Target, an acyl-CoA thioester hydrolase: MGETSDPRGDLTVRTIAMPADTNANGDIFGGWVMSQMDQAGGIAGVDQAQGRVVTVAVDAMTFIRPVRVGDVLCVYTRVESVGRTSMKIQVEAWARRFRTKLREKVTEATFTFVAIDDDGRPRRLPKPEPESSSPEP

Starting binder, a nanobody: QVQLVETGGGLVQPGGSLKLSCAASGSISSIFLMGWYRQAPGKQRELVATMNFFGITYSEDSVKGRFTISRDNAKNTVYLQMNSLKPEDTAVYYCNAELTIDSDEDYWGQGTQVTVSS

Computed backbone of the complex, before any changes:
Amino acid sequence: MGETSDPRGDLTVRTIAMPADTNANGDIFGGWVMSQMDQAGGIAGVDQAQGRVVTVAVDAMTFIRPVRVGDVLCVYTRVESVGRTSMKIQVEAWARRFRTKLREKVTEATFTFVAIDDDGRPRRLPKPEPESSSPEP
Amino acid sequence: QVQLVETGGGLVQPGGSLKLSCAASGSISSIFLMGWYRQAPGKQRELVATMNFFGITYSEDSVKGRFTISRDNAKNTVYLQMNSLKPEDTAVYYCNAELTIDSDEDYWGQGTQVTVSS
Repeated sequence: MGETSDPRGDLTVRTIAMPADTNANGDIFGGWVMSQMDQAGGIAGVDQAQGRVVTVAVDAMTFIRPVRVGDVLCVYTRVESVGRTSMKIQVEAWARRFRTKLREKVTEATFTFVAIDDDGRPRRLPKPEPESSSPEP
Repeated sequence: QVQLVETGGGLVQPGGSLKLSCAASGSISSIFLMGWYRQAPGKQRELVATMNFFGITYSEDSVKGRFTISRDNAKNTVYLQMNSLKPEDTAVYYCNAELTIDSDEDYWGQGTQVTVSS
């Protein structure tokens, strides 16, 4: 049941906006929403990279609607592109409203992650498609 | 297989108080969200107050400060303490429950009548 549209990507993080996540005025902190999106992107990134990743950029972050205490924040991820060591992951945050139970998009952004090795150096990403089998000699 | 039973409705004078209870029974271990709705004759059912498992509450502006929602998670029971009742609070009050986070399935009680009249 999509309102204006359905979320794109895979549900990766689902959490509840708690009173502890509010600023002094009782509004849910935008930084908290960003942190949930970064965690979701990181989860998707670890899966894609089969290893450690680090966030290097966030592009086109758009705060569309506020998140309120009691809302269920649902964060969706979709790998947009995969480079040699980096990947761009589309991240959408949706809220199921505590009061109305309706689902609405609240934030979206593109996160760039870099795969890293145990020493923190960039590492080559696995290919997105399976390799063809090699002929035997 | 989950049933909700409301109690505590009745006739009360303006300015009076009532406490509604809603007990959930059946094959359940916990309930994520419990709340109260009301429907006056000829009107749409409206949310009155709701409370999630973690104790976060919401109450409509028309009842804020007068009605208090509470719950006993061990008993799967939600309460609505209604103070300073007004004739416009007259309605059938319904209990609603959702068992899991972000569920599309919910359960309703049969309702209990609250009438505020002198």

The target site combines nonpolar side chains (Ile16, Met18, Val69, Val72, Phe98) with basic ones (Arg14, Arg96, Arg99, Lys101, Arg103), spread over strands and loops. The nanobody's CDR1 and CDR2 loops initially cover much of the nonpolar part, while its acidic CDR3 meets most of the positive charges. Residues are numbered sequentially along each chain, not by an antibody scheme. All structures and outcomes here are computed predictions, and none has been measured experimentally.

Each design is compared with the parent sequence, the best one found up to that point.

## Design 1: CDR2 and Ser103

N52V, F54Y, T57I and S103W are combined. Binder Asn52 rests against target Phe98, which Thr57 only grazes. Phe54 covers target Ile16 and Met18, and the Ser103 backbone hydrogen-bonds to target Arg96. The modelled interface deteriorates. No reliable pose emerges, and no single replacement can be blamed.

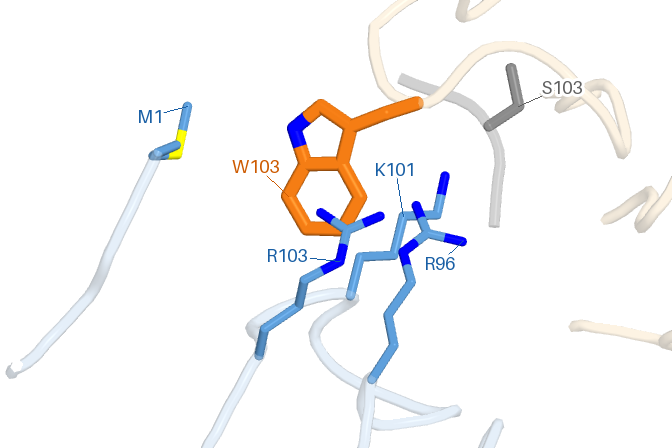
S103W overlaid on the parent pose near target Arg96, Lys101 and Arg103, with the old side chain gray, the new one orange and target residues blue. In every panel, a dashed line is a polar contact in that particular model; the description keeps to bonds found in a majority of the models.

## Design 2: Ile101

I101L alters a side chain lying against target Arg14, Ile16 and Val72. The replacement is predicted to weaken binding. Leucine's contacts are uncertain, but since it matches isoleucine in size and hydrophobicity, shape may matter here.

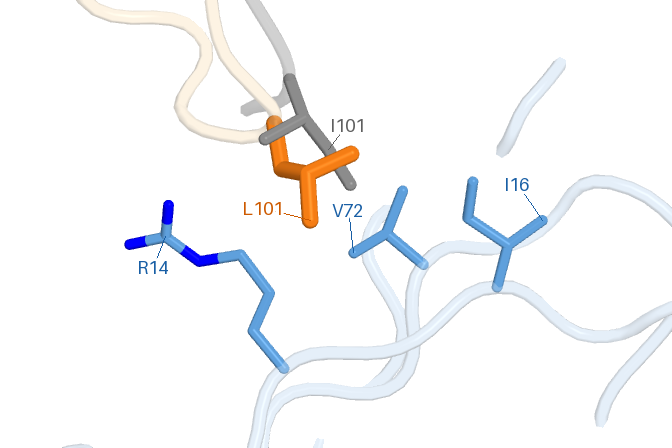
I101L beside target Arg14, Ile16 and Val72.

## Design 3: Asp102

D102K reverses the charge of a residue that forms salt bridges with target Arg14 and Arg103. The result is a predicted loss. The binder cannot be placed reliably, although repulsion between lysine and these arginines is a plausible cause.

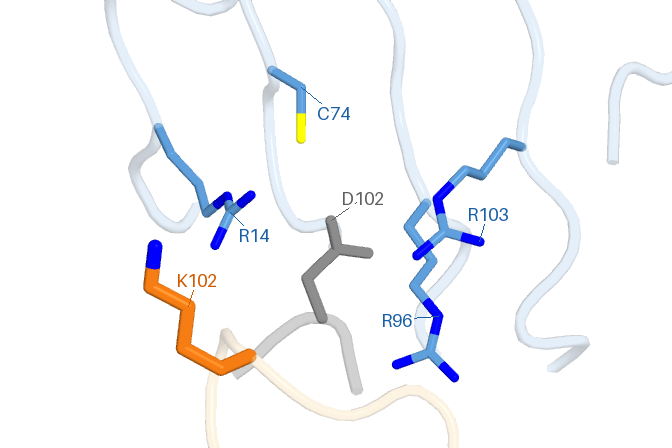
D102K overlaid on the parent pose, with target Arg14, Arg96 and Arg103.

## Design 4: Glu98 and Ser103

E98Q neutralizes a glutamate paired with target Arg96 and Lys101, while S103T adds a methyl group to a residue whose backbone bonds to that arginine. The modelled interaction gets weaker. The new geometry is uncertain, so the effects of lost charge and added branching cannot be separated.

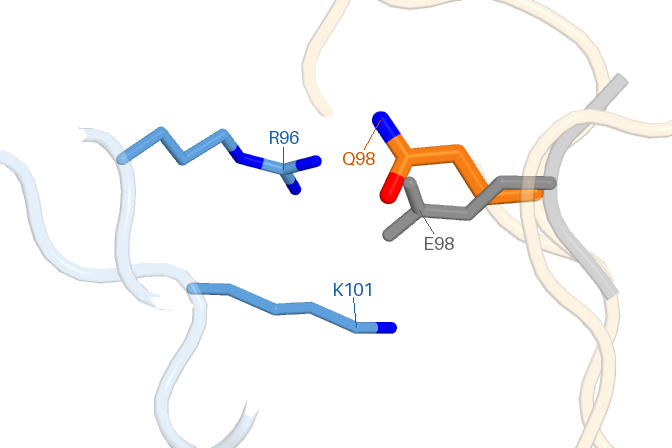
E98Q superimposed on the parent pose, with target Arg96 and Lys101.

## Design 5: Phe32 and CDR3

Here E98Q accompanies F32Y, T100S and D106E. Binder Phe32 touches target Ile16, Glu98 and Asp106 both pair with target Lys101, and Thr100 has no lasting contact. Predicted binding is essentially unchanged, and the starting sequence remains the parent. No dependable pose explains this, but neutralizing position 98 evidently need not bring a net loss.

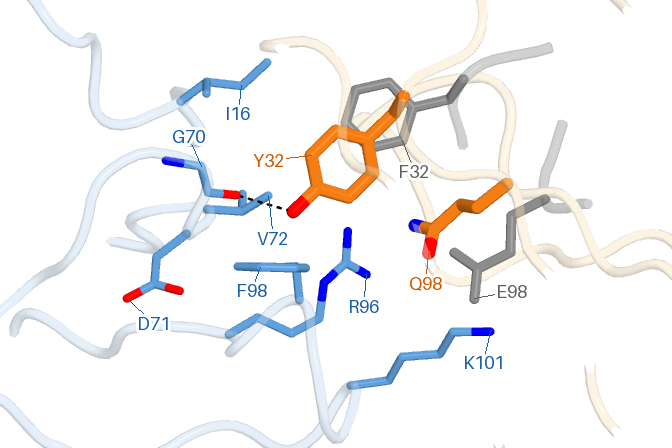
F32Y and E98Q among target Ile16, Gly70, Val72, Arg96 and Lys101.

## Design 6: Asn52

N52F exchanges a small amide lying against target Phe98 for an aromatic ring. The modelled interface improves, and N52F enters the parent sequence. Phe52 contacts target Gly70 as well as Phe98, suggesting that a larger nonpolar face fits this patch better.

Other contacts shift too. Binder Phe32, Leu47 and Phe53 gain target Val72, Phe98 and Ile16, respectively, while binder Leu33 and Ile56 lose some packing. In CDR3, Asp104 now pairs with target Arg14, Arg96 and Arg103, whereas binder Asp102 and Asp106 become marginal.

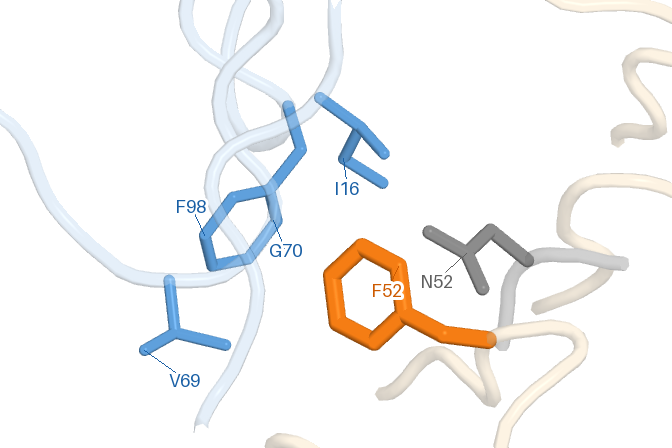
N52F with target Ile16, Val69, Gly70 and Phe98.

## Design 7: Ile101 and Asp102

I101H is paired with D102E. Binder Ile101 now lies against target Thr15, Ile16 and Val72, and its backbone bonds to target Arg14, which Asp102 scarcely reaches. The pair is predicted to be severely damaging. With no trustworthy pose, the loss cannot be traced to either replacement.

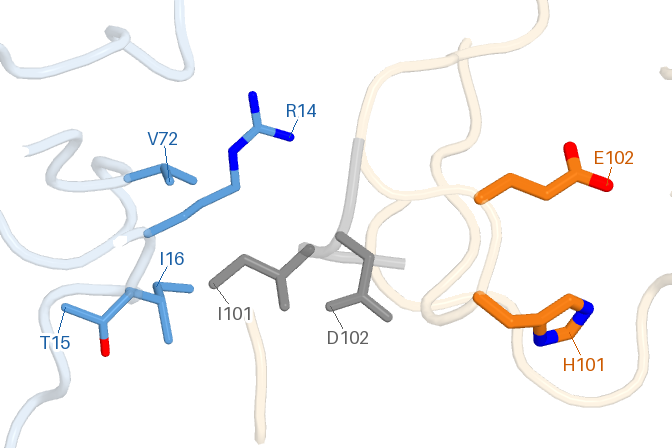
I101H and D102E overlaid on the parent pose, with target Arg14, Thr15, Ile16 and Val72.

## Design 8: Tyr58 and Ser103

Y58R replaces a ring that contacts target Phe98 and Arg99 and hydrogen-bonds to the latter. S103G alters a residue whose backbone now bonds to target Arg14. A large predicted loss follows, with the new contacts unresolved. Arginine may be repelled by target Arg99, and glycine may loosen CDR3.

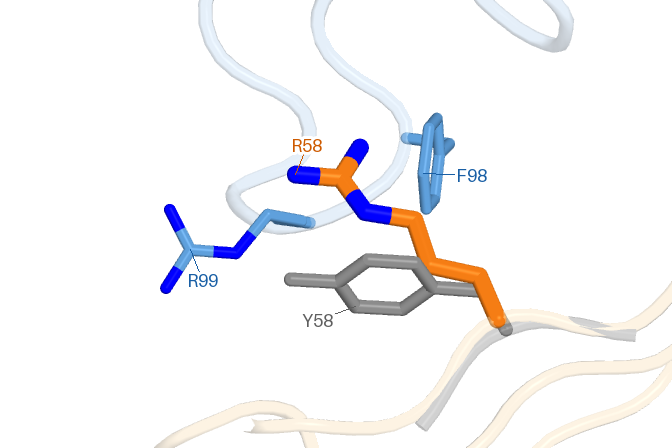
Y58R superimposed on the parent pose, beside target Phe98 and Arg99.

## Design 9: CDR2 rings, Asn96 and Asp104

Y58R recurs with F54L, N96D and D104M. Binder Phe54 covers target Ile16, Met18, Pro19 and Val69, and Tyr58 meets target Phe98 and Arg99. Asn96 hydrogen-bonds to target Lys101, and Asp104 engages target Arg14, Arg96 and Arg103. The modelled interaction gets much weaker. No clear pose is found, and removing either the rings or the Asp104 charge could contribute.

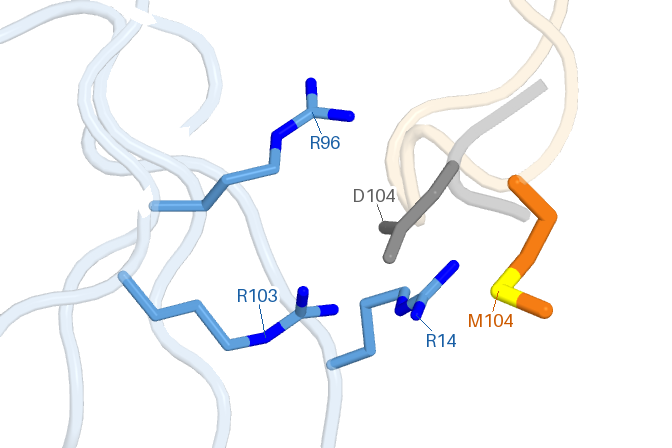
D104M overlaid on the parent pose, among target Arg14, Arg96 and Arg103.

## Design 10: Leu33, Phe52 and CDR3

The replacements are L33R, F52N, S103T and D106E. Binder Leu33 and Asp106 brush target Lys101, Phe52 sits on target Gly70 and Phe98, and the Ser103 backbone bonds to target Arg14. The modelled interface deteriorates sharply, leaving the pose uncertain. Undoing N52F probably accounts for part of this, and an arginine near target Lys101 may add to it.

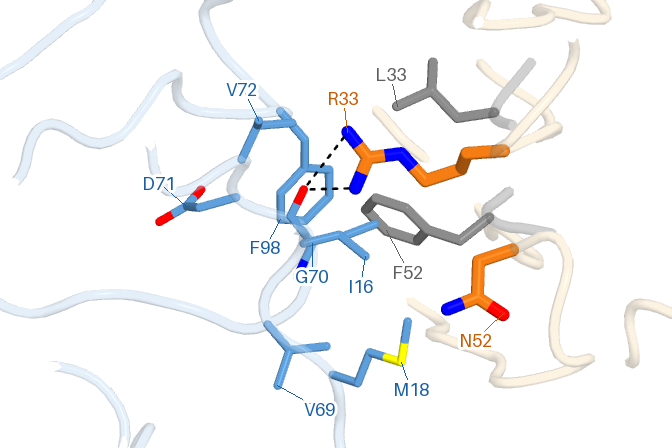
L33R and F52N with target Ile16, Val69, Gly70 and Phe98.

## Design 11: CDR1, Ile101 and Asp106

This design combines F32Y, L33Q, I101H and D106T. Binder Phe32 and Ile101 share target Ile16 and Val72, while Leu33 and Asp106 lie at the fringe of target Lys101. The set is predicted to strengthen binding greatly, and all four replacements are carried forward.

Tyr32 keeps the ring's packing and adds a hydrogen bond to the backbone of target Gly70. His101 preserves isoleucine's contacts, and Gln33 and Thr106 remain peripheral. Binder Asp104 and Trp108 gain packing against target Arg96 and Lys101, respectively. The new hydrogen bond may help, but no replacement is isolated. F32Y also appears in neutral design 5 and I101H in unfavorable design 7, so context probably matters.

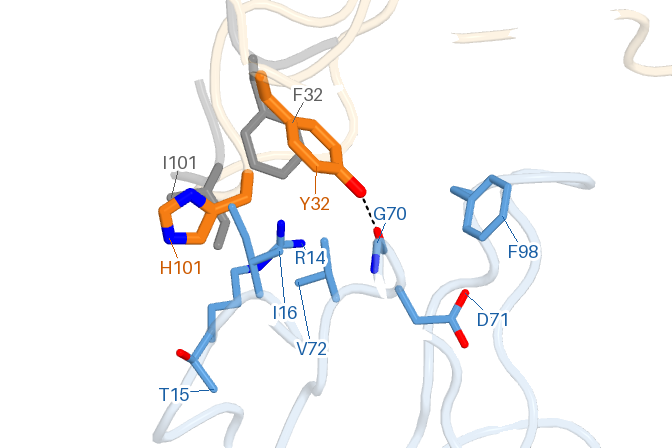
I101H and F32Y with target Arg14, Thr15, Ile16, Gly70 and Val72.

## Design 12: CDR2 rings, Ser103 and Thr106

F54Y and Y58F add and remove a ring hydroxyl, alongside S103Y and T106S. Binder Phe54 contacts target Met18, Pro19 and Val69. Tyr58 hydrogen-bonds to target Arg99, the Ser103 backbone bonds to target Arg14, and Thr106 skims target Lys101. The predicted loss is large. No pose is dependable, but phenylalanine lacks the hydrogen-bonding group of Tyr58. Alternatively, F54Y or bulk at position 103 may be unfavorable, since both also occur in design 1.

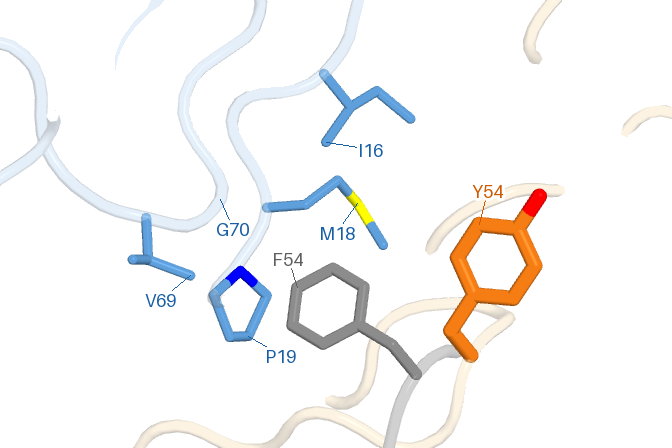
F54Y beside target Ile16, Met18, Pro19 and Val69.

## Design 13: Thr50

T50I enlarges a side chain that rests on target Phe98. This replacement alone is predicted to be highly damaging. Ile50 still touches that ring, but binder Tyr37 loses its hydrogen bond to the backbone of target Arg99. The extra bulk may hold this target loop away from the framework.

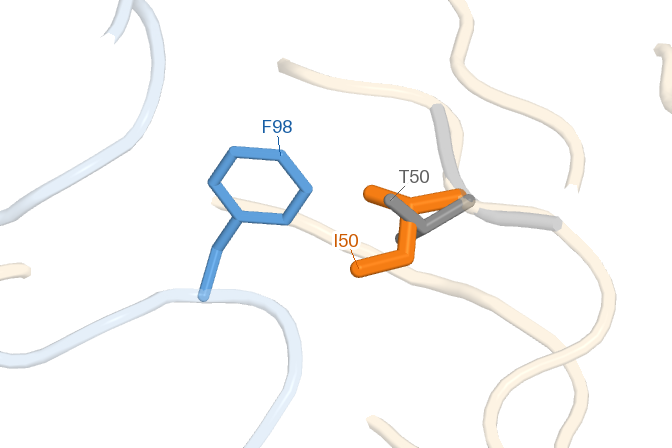
T50I next to target Phe98.

## Design 14: Glu98 and Asp102

E98D shortens the acid that pairs with target Arg96 and Lys101, and D102E lengthens one that hardly meets target Arg14. The pair is predicted to be tolerated, without gain, and the parent sequence stays. Asp98 keeps the salt bridges but loses packing on target Lys101, while the Glu102 backbone bonds to target Arg14. Conserved charge may explain the similar outcome.

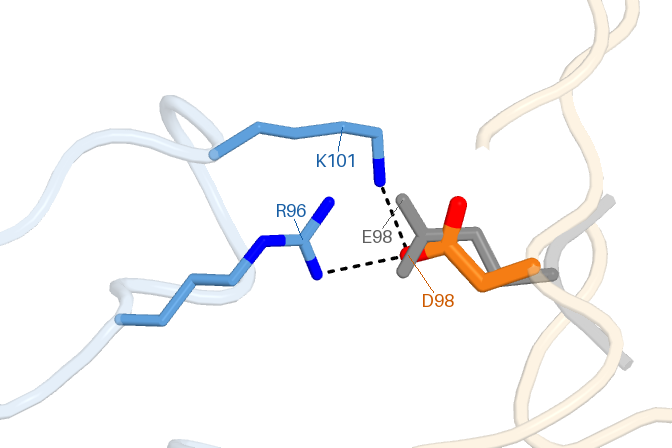
E98D with target Arg96 and Lys101.

## Design 15: Glu98 and Leu99

E98D, again altering the partner of target Arg96 and Lys101, now accompanies L99P, at a position without stable target contact. The combination is predicted to be advantageous, and both replacements are kept. Asp98 retains the salt bridges and Pro99 makes no lasting contact, so contacts do not explain the gain. Comparison with design 14 suggests that proline helps, perhaps by stiffening CDR3, although it is never tested alone.

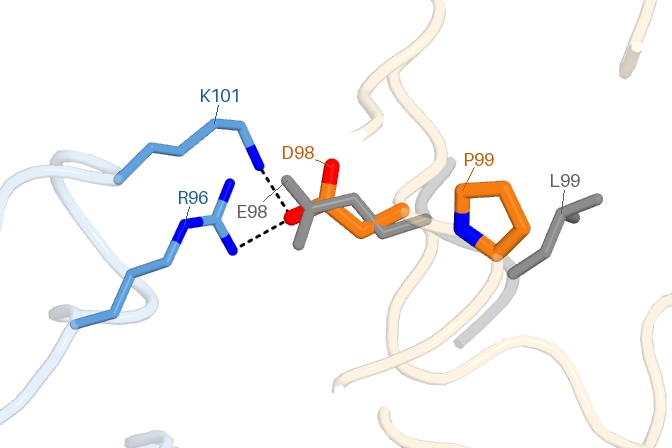
E98D and L99P with target Arg96 and Lys101.

## What the predictions favor

Design 15 is the best overall, with a confidently modelled interface and a large predicted gain over the start. It carries F32Y, L33Q, N52F, E98D, L99P, I101H and D106T.

Final sequence: QVQLVETGGGLVQPGGSLKLSCAASGSISSIYQMGWYRQAPGKQRELVATMFFFGITYSEDSVKGRFTISRDNAKNTVYLQMNSLKPEDTAVYYCNADPTHDSDETYWGQGTQVTVSS

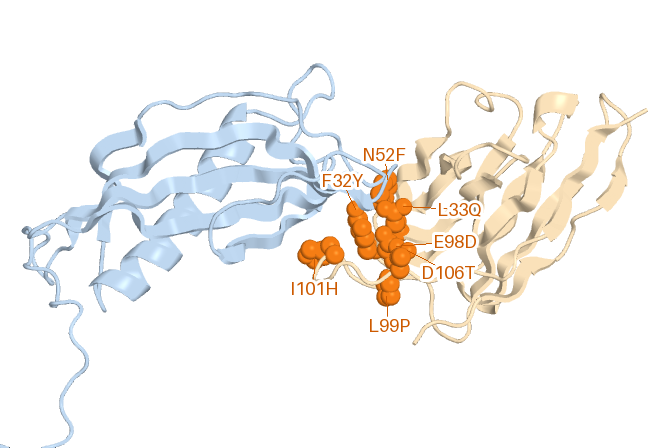
The final complex, with the target pale blue, the binder pale orange and side chains differing from the start as orange spheres.

The predictions favor aromatic coverage of the target's nonpolar surface. Binder Phe52, against target Gly70 and Phe98, has the most direct support. In the final model, Phe53 and Phe54 cover the region around target Met18, while Tyr32 and His101 share target Ile16 and Val72. Binder Tyr37, Leu47, Thr50 and Tyr58 hold the target loop bearing Phe98 and Arg99, with the tyrosines supplying hydrogen bonds.

Opposite the basic residues, the predictions favor acids: Glu60 for target Arg99, aspartate or glutamate at 98 for target Arg96 and Lys101, and Asp104 for target Arg14, Arg96 and Arg103. Proline at binder position 99 may support this arrangement.

Single replacements argue against isoleucine at binder position 50, leucine at 101 and lysine at 102. Combined replacements argue, less firmly, against changing Phe54, Tyr58 or Ser103.